A nanobody against a PilZ domain-containing protein

How does a binder hold a surface that is partly greasy and partly charged? That is the problem posed by our target, a PilZ domain-containing protein from Gammaproteobacteria. The site is made largely of strands and loops, with leucine, isoleucine and valine lying among arginine, aspartate, histidine and glutamine. Covering the hydrocarbon is favorable, but any polar group that loses its water needs a new partner. Every structure here is a prediction, and each verdict on binding comes from scoring that modelled interface, with nothing measured.

Here is the target: MTHNCSKEHDRELERHIINGDVDVYDSLRDMYVGRLVNIHTQGLMVMGDLSLEEDRLYTLDLHLPEPVNDQMVIHLGVDCLWTREADLAGKYWIGFSIIDASSQALQSIQALVERLGESY

And here is the starting nanobody: QVQLVESGGGLVQPGGRLRLSCAASGFTSDIYSAQWYRQSPGTERELVAAIMILSGITDYGDSVKGRFTISRDNAKTTVYLEMNSLKPEDTATYYCSAVQGFTRYWGRGTQVTVSS

Structure prediction before any mutation:
Amino acid sequence: MTHNCSKEHDRELERHIINGDVDVYDSLRDMYVGRLVNIHTQGLMVMGDLSLEEDRLYTLDLHLPEPVNDQMVIHLGVDCLWTREADLAGKYWIGFSIIDASSQALQSIQALVERLGESY
Amino acid sequence: QVQLVESGGGLVQPGGRLRLSCAASGFTSDIYSAQWYRQSPGTERELVAAIMILSGITDYGDSVKGRFTISRDNAKTTVYLEMNSLKPEDTATYYCSAVQGFTRYWGRGTQVTVSS
């Protein structure tokens, strides 16, 4: 079953390369925010060590572990919708709405989402 | 070839007004945000105001909220900072910043001095 083994191996390798850690920075304040948890074209969630102020504008730089559409960084304008303390002290879940993104940034997000959606 | 040029700085008395302009050249319609920062000698640069170019959504540093207004023209090639009720502590070099693609660009700055 060469066809099935090749497909499974390619998907696992591609998922491993694409699904590496994505570090997220607030470029307005030069601060590390945390690690990307999930993303889609309308929003994202990050886990980090800082609580962020809700209803405040942030510009996020998402540092990719490998290029997507020849880009190593995705730049997003976002609004902080919510922050929730995780069960472990000092960790926070942070939810953002994407309010401004280039067509190129949206295409890179779509590529990430499609690759993550193949993770079964 | 992308350049940001600030203008409109100067000497003004406390309680006065100034309007700073940031003229962008070489930019495309893909600019996401523009900002004004300021820095006094011996201090770190601080964010004064930010605007998302497409949506027009704005935010401000706490020390200037209610006194300063960031805006853009309809062509989205010039960003403004309207400064009202100026105080001596607003004295600084003001820098325009904007992001295109993956690059942040900075202007050279314009001096604002608030003194009697």
């Amino acid at each position: 079953m060469t066809h099935n083994c090749s497909k499974e191996h390619d998907r696992e390798l591609e998922r491993h390369i694409i699904n590496g850690d994505v570090d997220v920075y607030d470029s307005l304040r030069d601060m590390y925010v945390g690690r990307l948890v999930n993303i889609h074209t309308q929003g994202l969630m990050v886990m980090g060590d800082l609580s962020l102020e809700e209803d405040r504008l942030y510009t996020l730089d998402l540092h990719l572990p490998e290029p997507v559409n020849d880009q190593m960084v995705i730049h997003l304008g976002v609004d902080c919708l919510w922050t929730r303390e995780a069960d472990l002290a000092g960790k926070y879940w942070i939810g953002f709405s994407i309010i401004d993104a280039s067509s190129q940034a949206l295409q890179s997000i779509q590529a990430l989402v499609e690759r993550l959606g193949e993770s079964y | 070839q992308v350049q940001l040029v600030e203008s409109g700085g100067g000497l003004v008395q406390p309680g006065g007004r100034l309007r700073l302009s940031c003229a962008a050249s070489g930019f495309t319609s893909d600019i996401y945000s523009a900002q004004w920062y300021r820095q006094s000698p011996g201090t770190e640069r601080e964010l004064v105001a930010a605007i998302m170019i497409l949506s027009g959504i704005t935010d401000y540093g706490d020390s200037v909220k209610g006194r300063f207004t960031i805006s853009r023209d309809n062509a989205k090639t010039t960003v403004y900072l309207e400064m009202n009720s100026l105080k001596p502590e607003d004295t600084a070099t003001y820098y325009c910043s904007a992001v295109q693609g993956f690059t942040r660009y900075w202007g050279r700055g314009t001096q604002v001095t608030v003194s009697s």

Numbering runs sequentially along each chain, with no antibody scheme. In the starting model, the nanobody's Gln35, Tyr37, Leu47 and Ala50 gather around target Leu28. Its CDR2 loop meets target Arg56, Leu57, Thr59, Ile99 and Asp100, while CDR3 reaches Ser27, Gln71, Val73, His75 and Gln104. All edits are to the nanobody, and each mutant is built on and compared with the best design so far, which we call the template.

1. The mutant S33D, I53L, S55I is predicted to weaken binding. In the template, Ser33 of CDR1 only grazes target Thr59 and His75. In CDR2, Ile53 brushes target Asp100 and Ser55 forms a hydrogen bond to it. Isoleucine at 55 cannot offer that hydroxyl and may crowd the carboxylate. But the mutant has no reliable placement on the target, so we cannot read its contacts or assign blame. We keep the starting design.

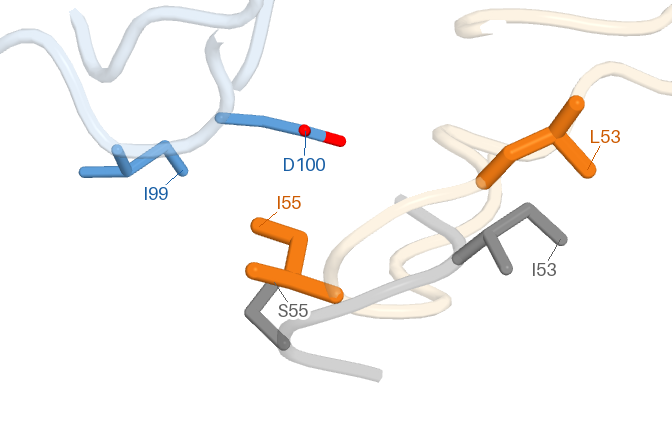
S55I and I53L near target Ile99 and Asp100, with old side chains in gray, new ones in orange and target residues in blue. These views use one predicted model apiece and draw its polar contacts as dashes; a bond that most other predictions lack is treated as absent in the text.

2. With Y32N, S55H and D59W, we get a predicted loss. Tyr32 of CDR1 lies against target His75 and Ala101, and Ser55 bonds to target Asp100. Asp59 of CDR2 makes a salt bridge with target Arg56, and both touches Leu57 and hydrogen-bonds to its backbone. The new docking is uncertain, but tryptophan cannot replace that charge, and asparagine covers less surface than tyrosine. We discard all three edits.

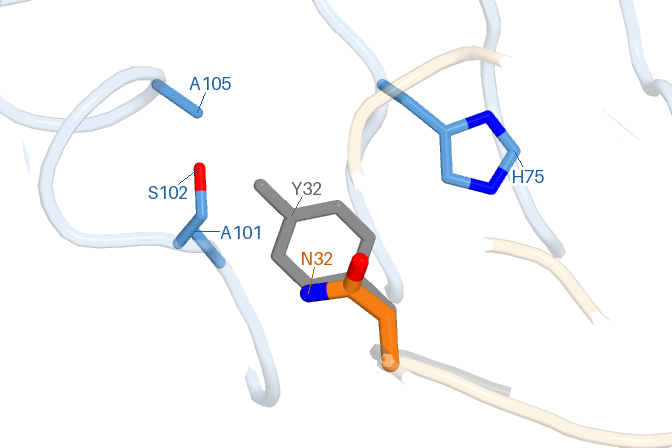
Y32N, overlaid on the template's pose, beside target His75, Ala101 and Ser102.

3. Combining S33D, S55A and F102H is predicted to strengthen binding greatly. Where Ser33 hardly reached the target, Asp33 rests against Thr59 and hydrogen-bonds to His75. In CDR3, Phe102 lay against target Gln71, Val73 and Gln104; His102 keeps the Val73 contact and forms a hydrogen bond to Gln71. Ala55 gives up the serine's bond to target Asp100, while neighboring Leu54 now leans on that residue. The likely lesson is that polar target groups gain suitable partners while a flat ring still covers the valine, though we cannot divide the credit. Since Asp33 was also in mutant 1, it does not guarantee a gain. All three edits enter the template.

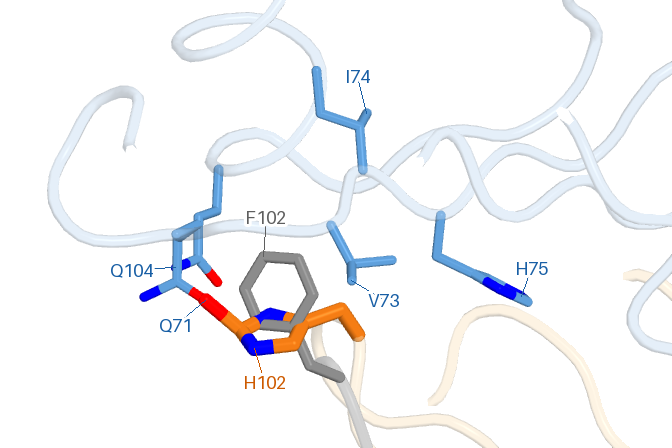
F102H among target Gln71, Val73, His75 and Gln104.

4. The pair Y32A and R104S is expected to hurt badly. In the current template, Tyr32 sits against target Ala101 and Ser102, and Arg104 of CDR3 hydrogen-bonds to target Ser27. Both replacements are much shorter and probably fall short of those partners, although no dependable model of the complex emerges to show it. The template stands.

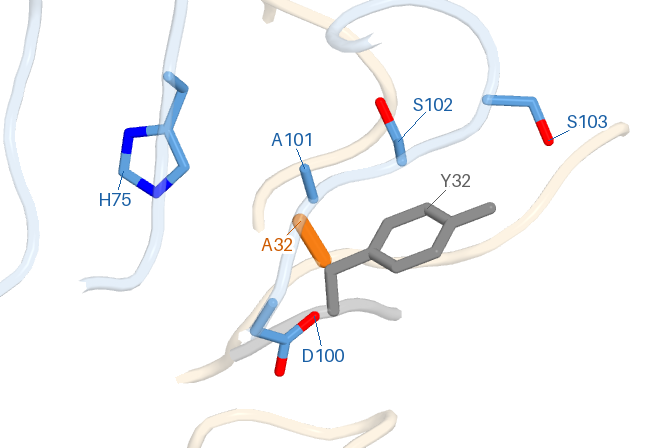
Y32A near target His75, Ala101 and Ser102.

5. Next, D59T with G101D is far inferior by the score. Threonine removes the charge that Asp59 presents to target Arg56. Gly101 of CDR3, which only skims target His75 and Gln104, gains a carboxylate and loses backbone freedom. The lost salt bridge is a plausible cause, but with the binding mode unresolved, either edit could be responsible. Neither is kept.

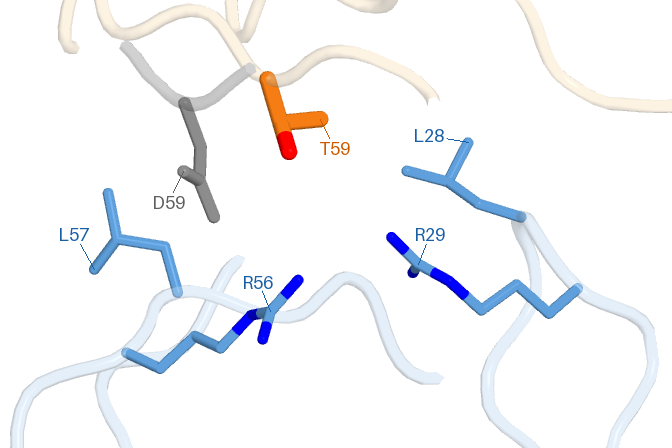
D59T beside target Arg56 and Leu57.

6. Y32G together with I53Q is predicted to destabilize the complex severely. Glycine removes the ring that meets target Ala101 and Ser102, and may loosen CDR1. Glutamine puts a polar group where Ile53 has only slight contact with target Asp100. We have no trustworthy geometry for this mutant, and the template is unchanged.

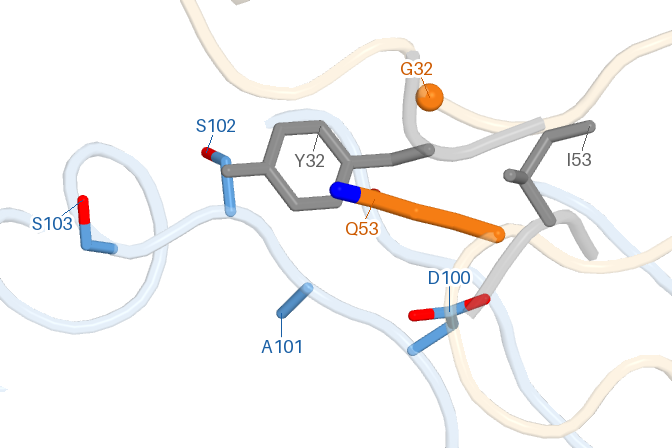
Y32G and I53Q, superimposed on the template's pose, near target Asp100, Ala101 and Ser102.

7. Reverting two positions, D33S and H102F, gives a large predicted loss. The mutant cannot be placed with confidence, and it lacks the side chains that hydrogen-bond to target His75 and Gln71. This is a useful comparison, because what remains is the starting design plus S55A. Ala55 alone therefore does not reproduce the gain of mutant 3, which needs Asp33, His102 or both. We retain both.

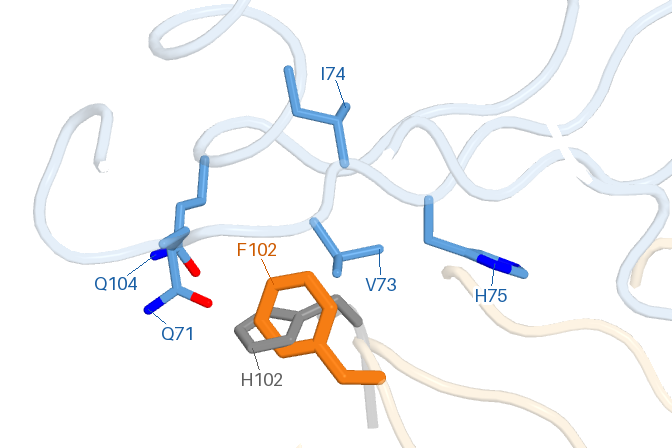
H102F among target Gln71, Val73, His75 and Gln104.

8. The double lysine mutant, D33K and I53K, is predicted to weaken binding sharply. Asp33 fits against target Thr59 and bonds to His75, whereas lysine is longer, oppositely charged and unable to accept a hydrogen bond. We might imagine Lys53 pairing with nearby target Asp100, but the model settles on no convincing arrangement that would support this. Both edits are dropped.

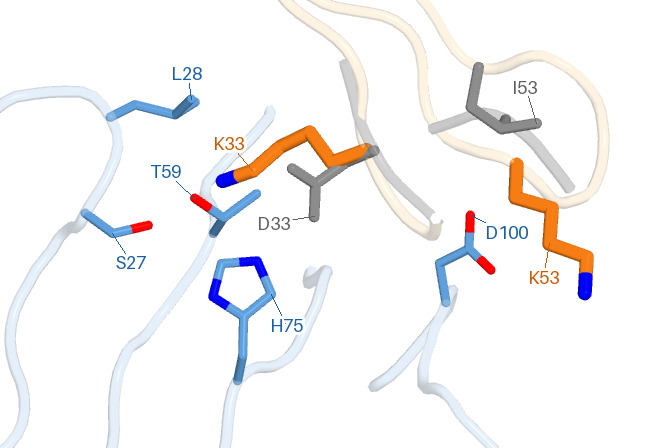
D33K and I53K, laid onto the template's pose, with target Thr59, His75 and Asp100.

9. For I53V with G101Y, the result is a steep predicted loss. Valine trims one carbon from Ile53, at the margin of target Asp100. Tyrosine adds a large ring where Gly101 scarcely meets target His75 and Gln104. The docking is unreliable, and the template's sparse contacts at these positions do not explain the result. We stay with the template.

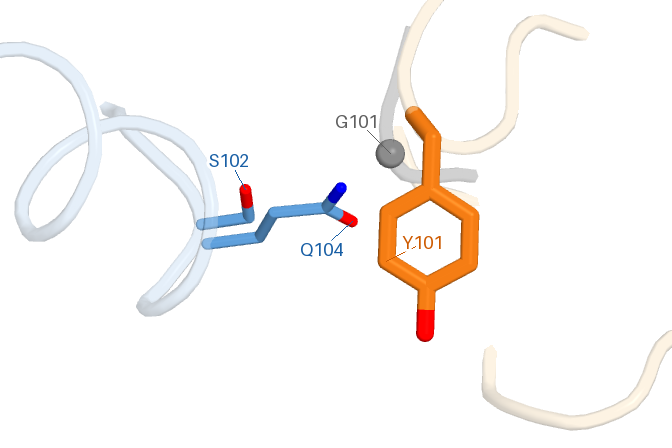
G101Y near target Ser102 and Gln104.

10. The triple mutant A55N, D59L, V99T is expected to hurt considerably. Asparagine enlarges position 55, next to target Ile99 and Asp100. Leucine is about the shape of Asp59 but cannot make its polar bonds to target Arg56 and Leu57. Threonine puts a hydroxyl on Val99 of CDR3, which rests against target His75. These are candidate explanations only, since the mutant's position is uncertain, and none of the edits goes forward.

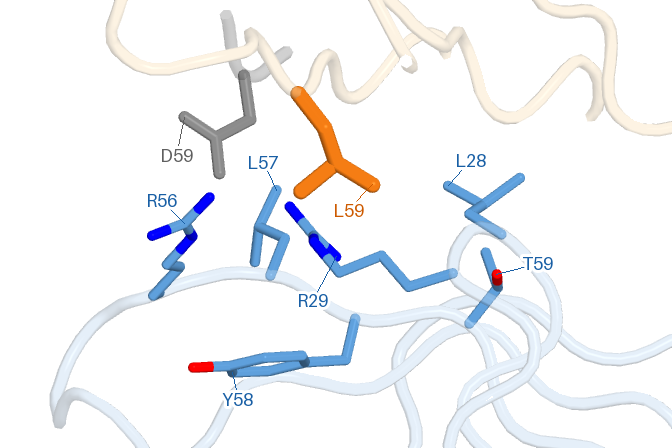
D59L near target Leu28, Arg56 and Leu57.

11. A50T with G101Y is predicted to stabilize the complex. In CDR2, Ala50 touched target Leu28; Thr50 instead meets target Leu57, as the nanobody's Ile57 now does too. Tyr101 lies against target Gln104, which glycine hardly reached, while Tyr32 loses contact with target Ala101. Better coverage of the leucine and the glutamine plausibly outweighs the contacts given up. Recall that mutant 9 also had Tyr101, so either Val53 was costly there or the tyrosine needs Thr50. This mutant becomes the template.

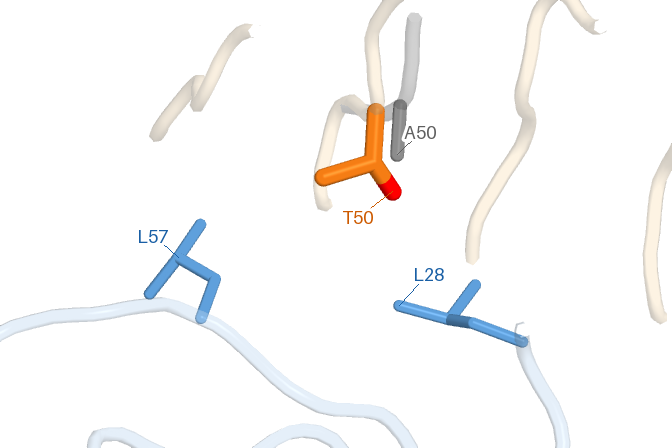
A50T with target Leu28 and Leu57.

12. I53N with Y101L is much inferior by the score, and here we can inspect the new contacts. Asn53 makes a backbone hydrogen bond to target Asp100, which Ile53 only grazed, but Leu101 retains little of the tyrosine's contact with target Gln104. Elsewhere, Tyr32 leaves target Ser102, Asp33 no longer rests on Thr59, and Thr50 shifts from Leu57 back to Leu28. One new hydrogen bond apparently cannot pay for looser packing across several loops. We keep Ile53 and Tyr101.

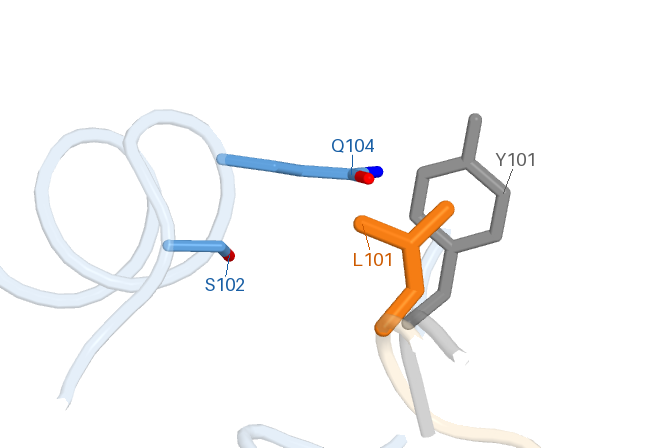
Y101L beside target Ser102 and Gln104.

13. Together, D59A, Y101I and H102Y bring a major predicted loss. Alanine removes the carboxylate that binds target Arg56 and the Leu57 backbone, and isoleucine replaces the ring against target Gln104. Tyrosine at 102 is longer than histidine and may miss the bond to target Gln71. Lacking a credible structure, we cannot rank these costs. The template holds.

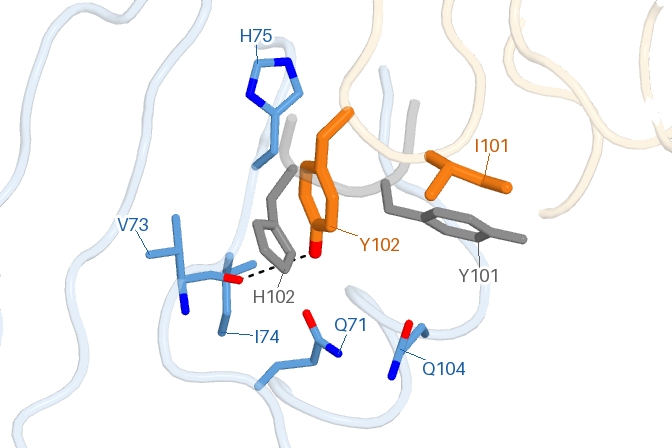
H102Y and Y101I near target Gln71, Val73, His75 and Gln104.

14. L54K with D59L is predicted to destabilize the complex markedly. Leu54 lies against target Asp100, so a lysine could in principle form a salt bridge there, while leucine at 59 forfeits the existing one to target Arg56. No well-defined complex results. Whatever the lysine contributes, it does not rescue this mutant, which we set aside.

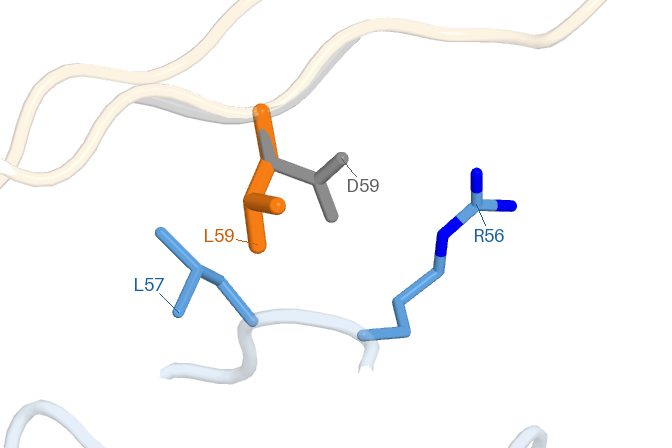
D59L, overlaid on the template's pose, with target Arg56 and Leu57.

15. Y32F, L54I and R104N are expected to hurt a great deal. The first two are modest changes, removing a hydroxyl from the ring against target Ser102 and moving a branch beside target Asp100. The third shortens the side chain that bonds to target Ser27. That makes Asn104 a natural suspect, but the placement is doubtful and the subtler edits are not cleared. None is adopted.

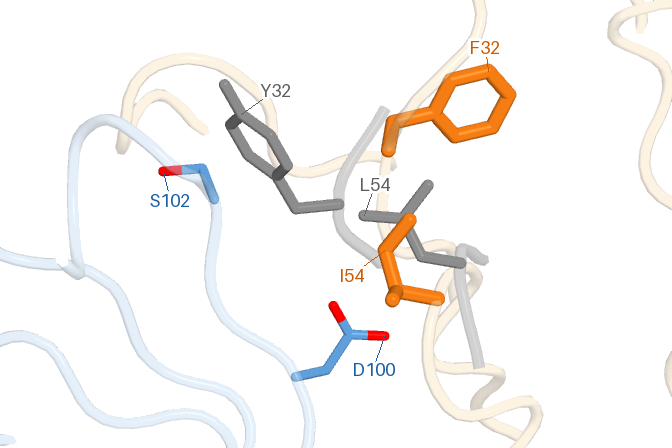
L54I and Y32F, superimposed on the template's pose, near target Asp100 and Ser102.

16. The mutant M52R, R104F is predicted to weaken binding substantially. Met52 of CDR2 nestles against target Leu57, Gly77 and Asp100. Arginine might pair with the aspartate, but would also bring charge into a partly nonpolar patch. Phenylalanine at 104 cannot hydrogen-bond to target Ser27. With no secure docking these remain inferences, and the template stays.

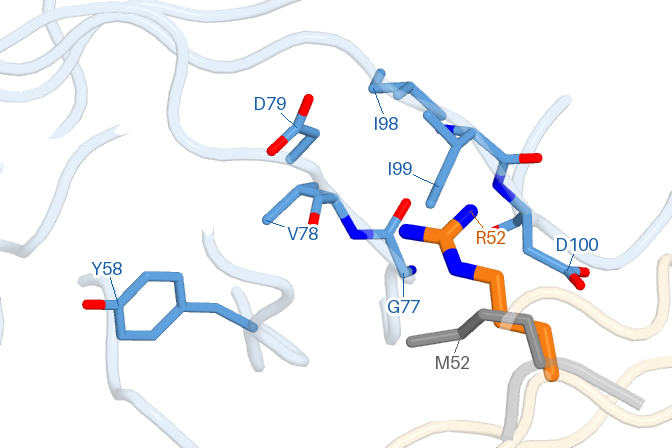
M52R, laid onto the template's pose, near target Gly77, Asp79, Ile99 and Asp100.

The best design overall is mutant 11, carrying S33D, A50T, S55A, G101Y and F102H. It is far superior to the start by the score, although its modelled interface is only moderately confident.

Its sequence is: QVQLVESGGGLVQPGGRLRLSCAASGFTSDIYDAQWYRQSPGTERELVATIMILAGITDYGDSVKGRFTISRDNAKTTVYLEMNSLKPEDTATYYCSAVQYHTRYWGRGTQVTVSS

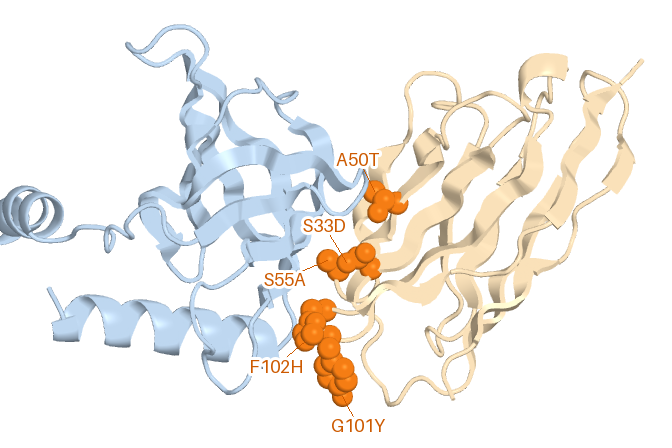
The final complex, with the target pale blue, the nanobody pale orange and side chains that differ from the start as orange spheres.

So what does this target want? The predictions favor well-placed polar partners. On the nanobody, these are Asp33 for target His75, His102 for Gln71, Arg104 for Ser27, and Asp59 for Arg56 and the Leu57 backbone. Framework Asp62 also pairs with target Arg56, though it sits near the like-charged Glu53, as the nanobody's Lys65 does near Arg56.

Around those bonds, the predictions favor close packing. The nanobody's Gln35 and Leu47 cover target Leu28, whose backbone bonds to Tyr37, while Thr50, Met52 and Ile57 cover target Leu57. Tyrosines at 32 and 101 meet target Ser102 and Gln104, and Val99 meets His75. Beside target Asp100, the favored pattern is Ile53, Leu54 and a small residue at 55, where alanine bonds through its backbone.

The predictions argue against removing the charge at 59, enlarging 55, or replacing Tyr32, Ile53 or Arg104, and adding positive charge near target Asp100 gives no gain in any mutant tried. Since every mutant combines edits, these preferences belong to the combinations, and no single edit is tested against its template alone.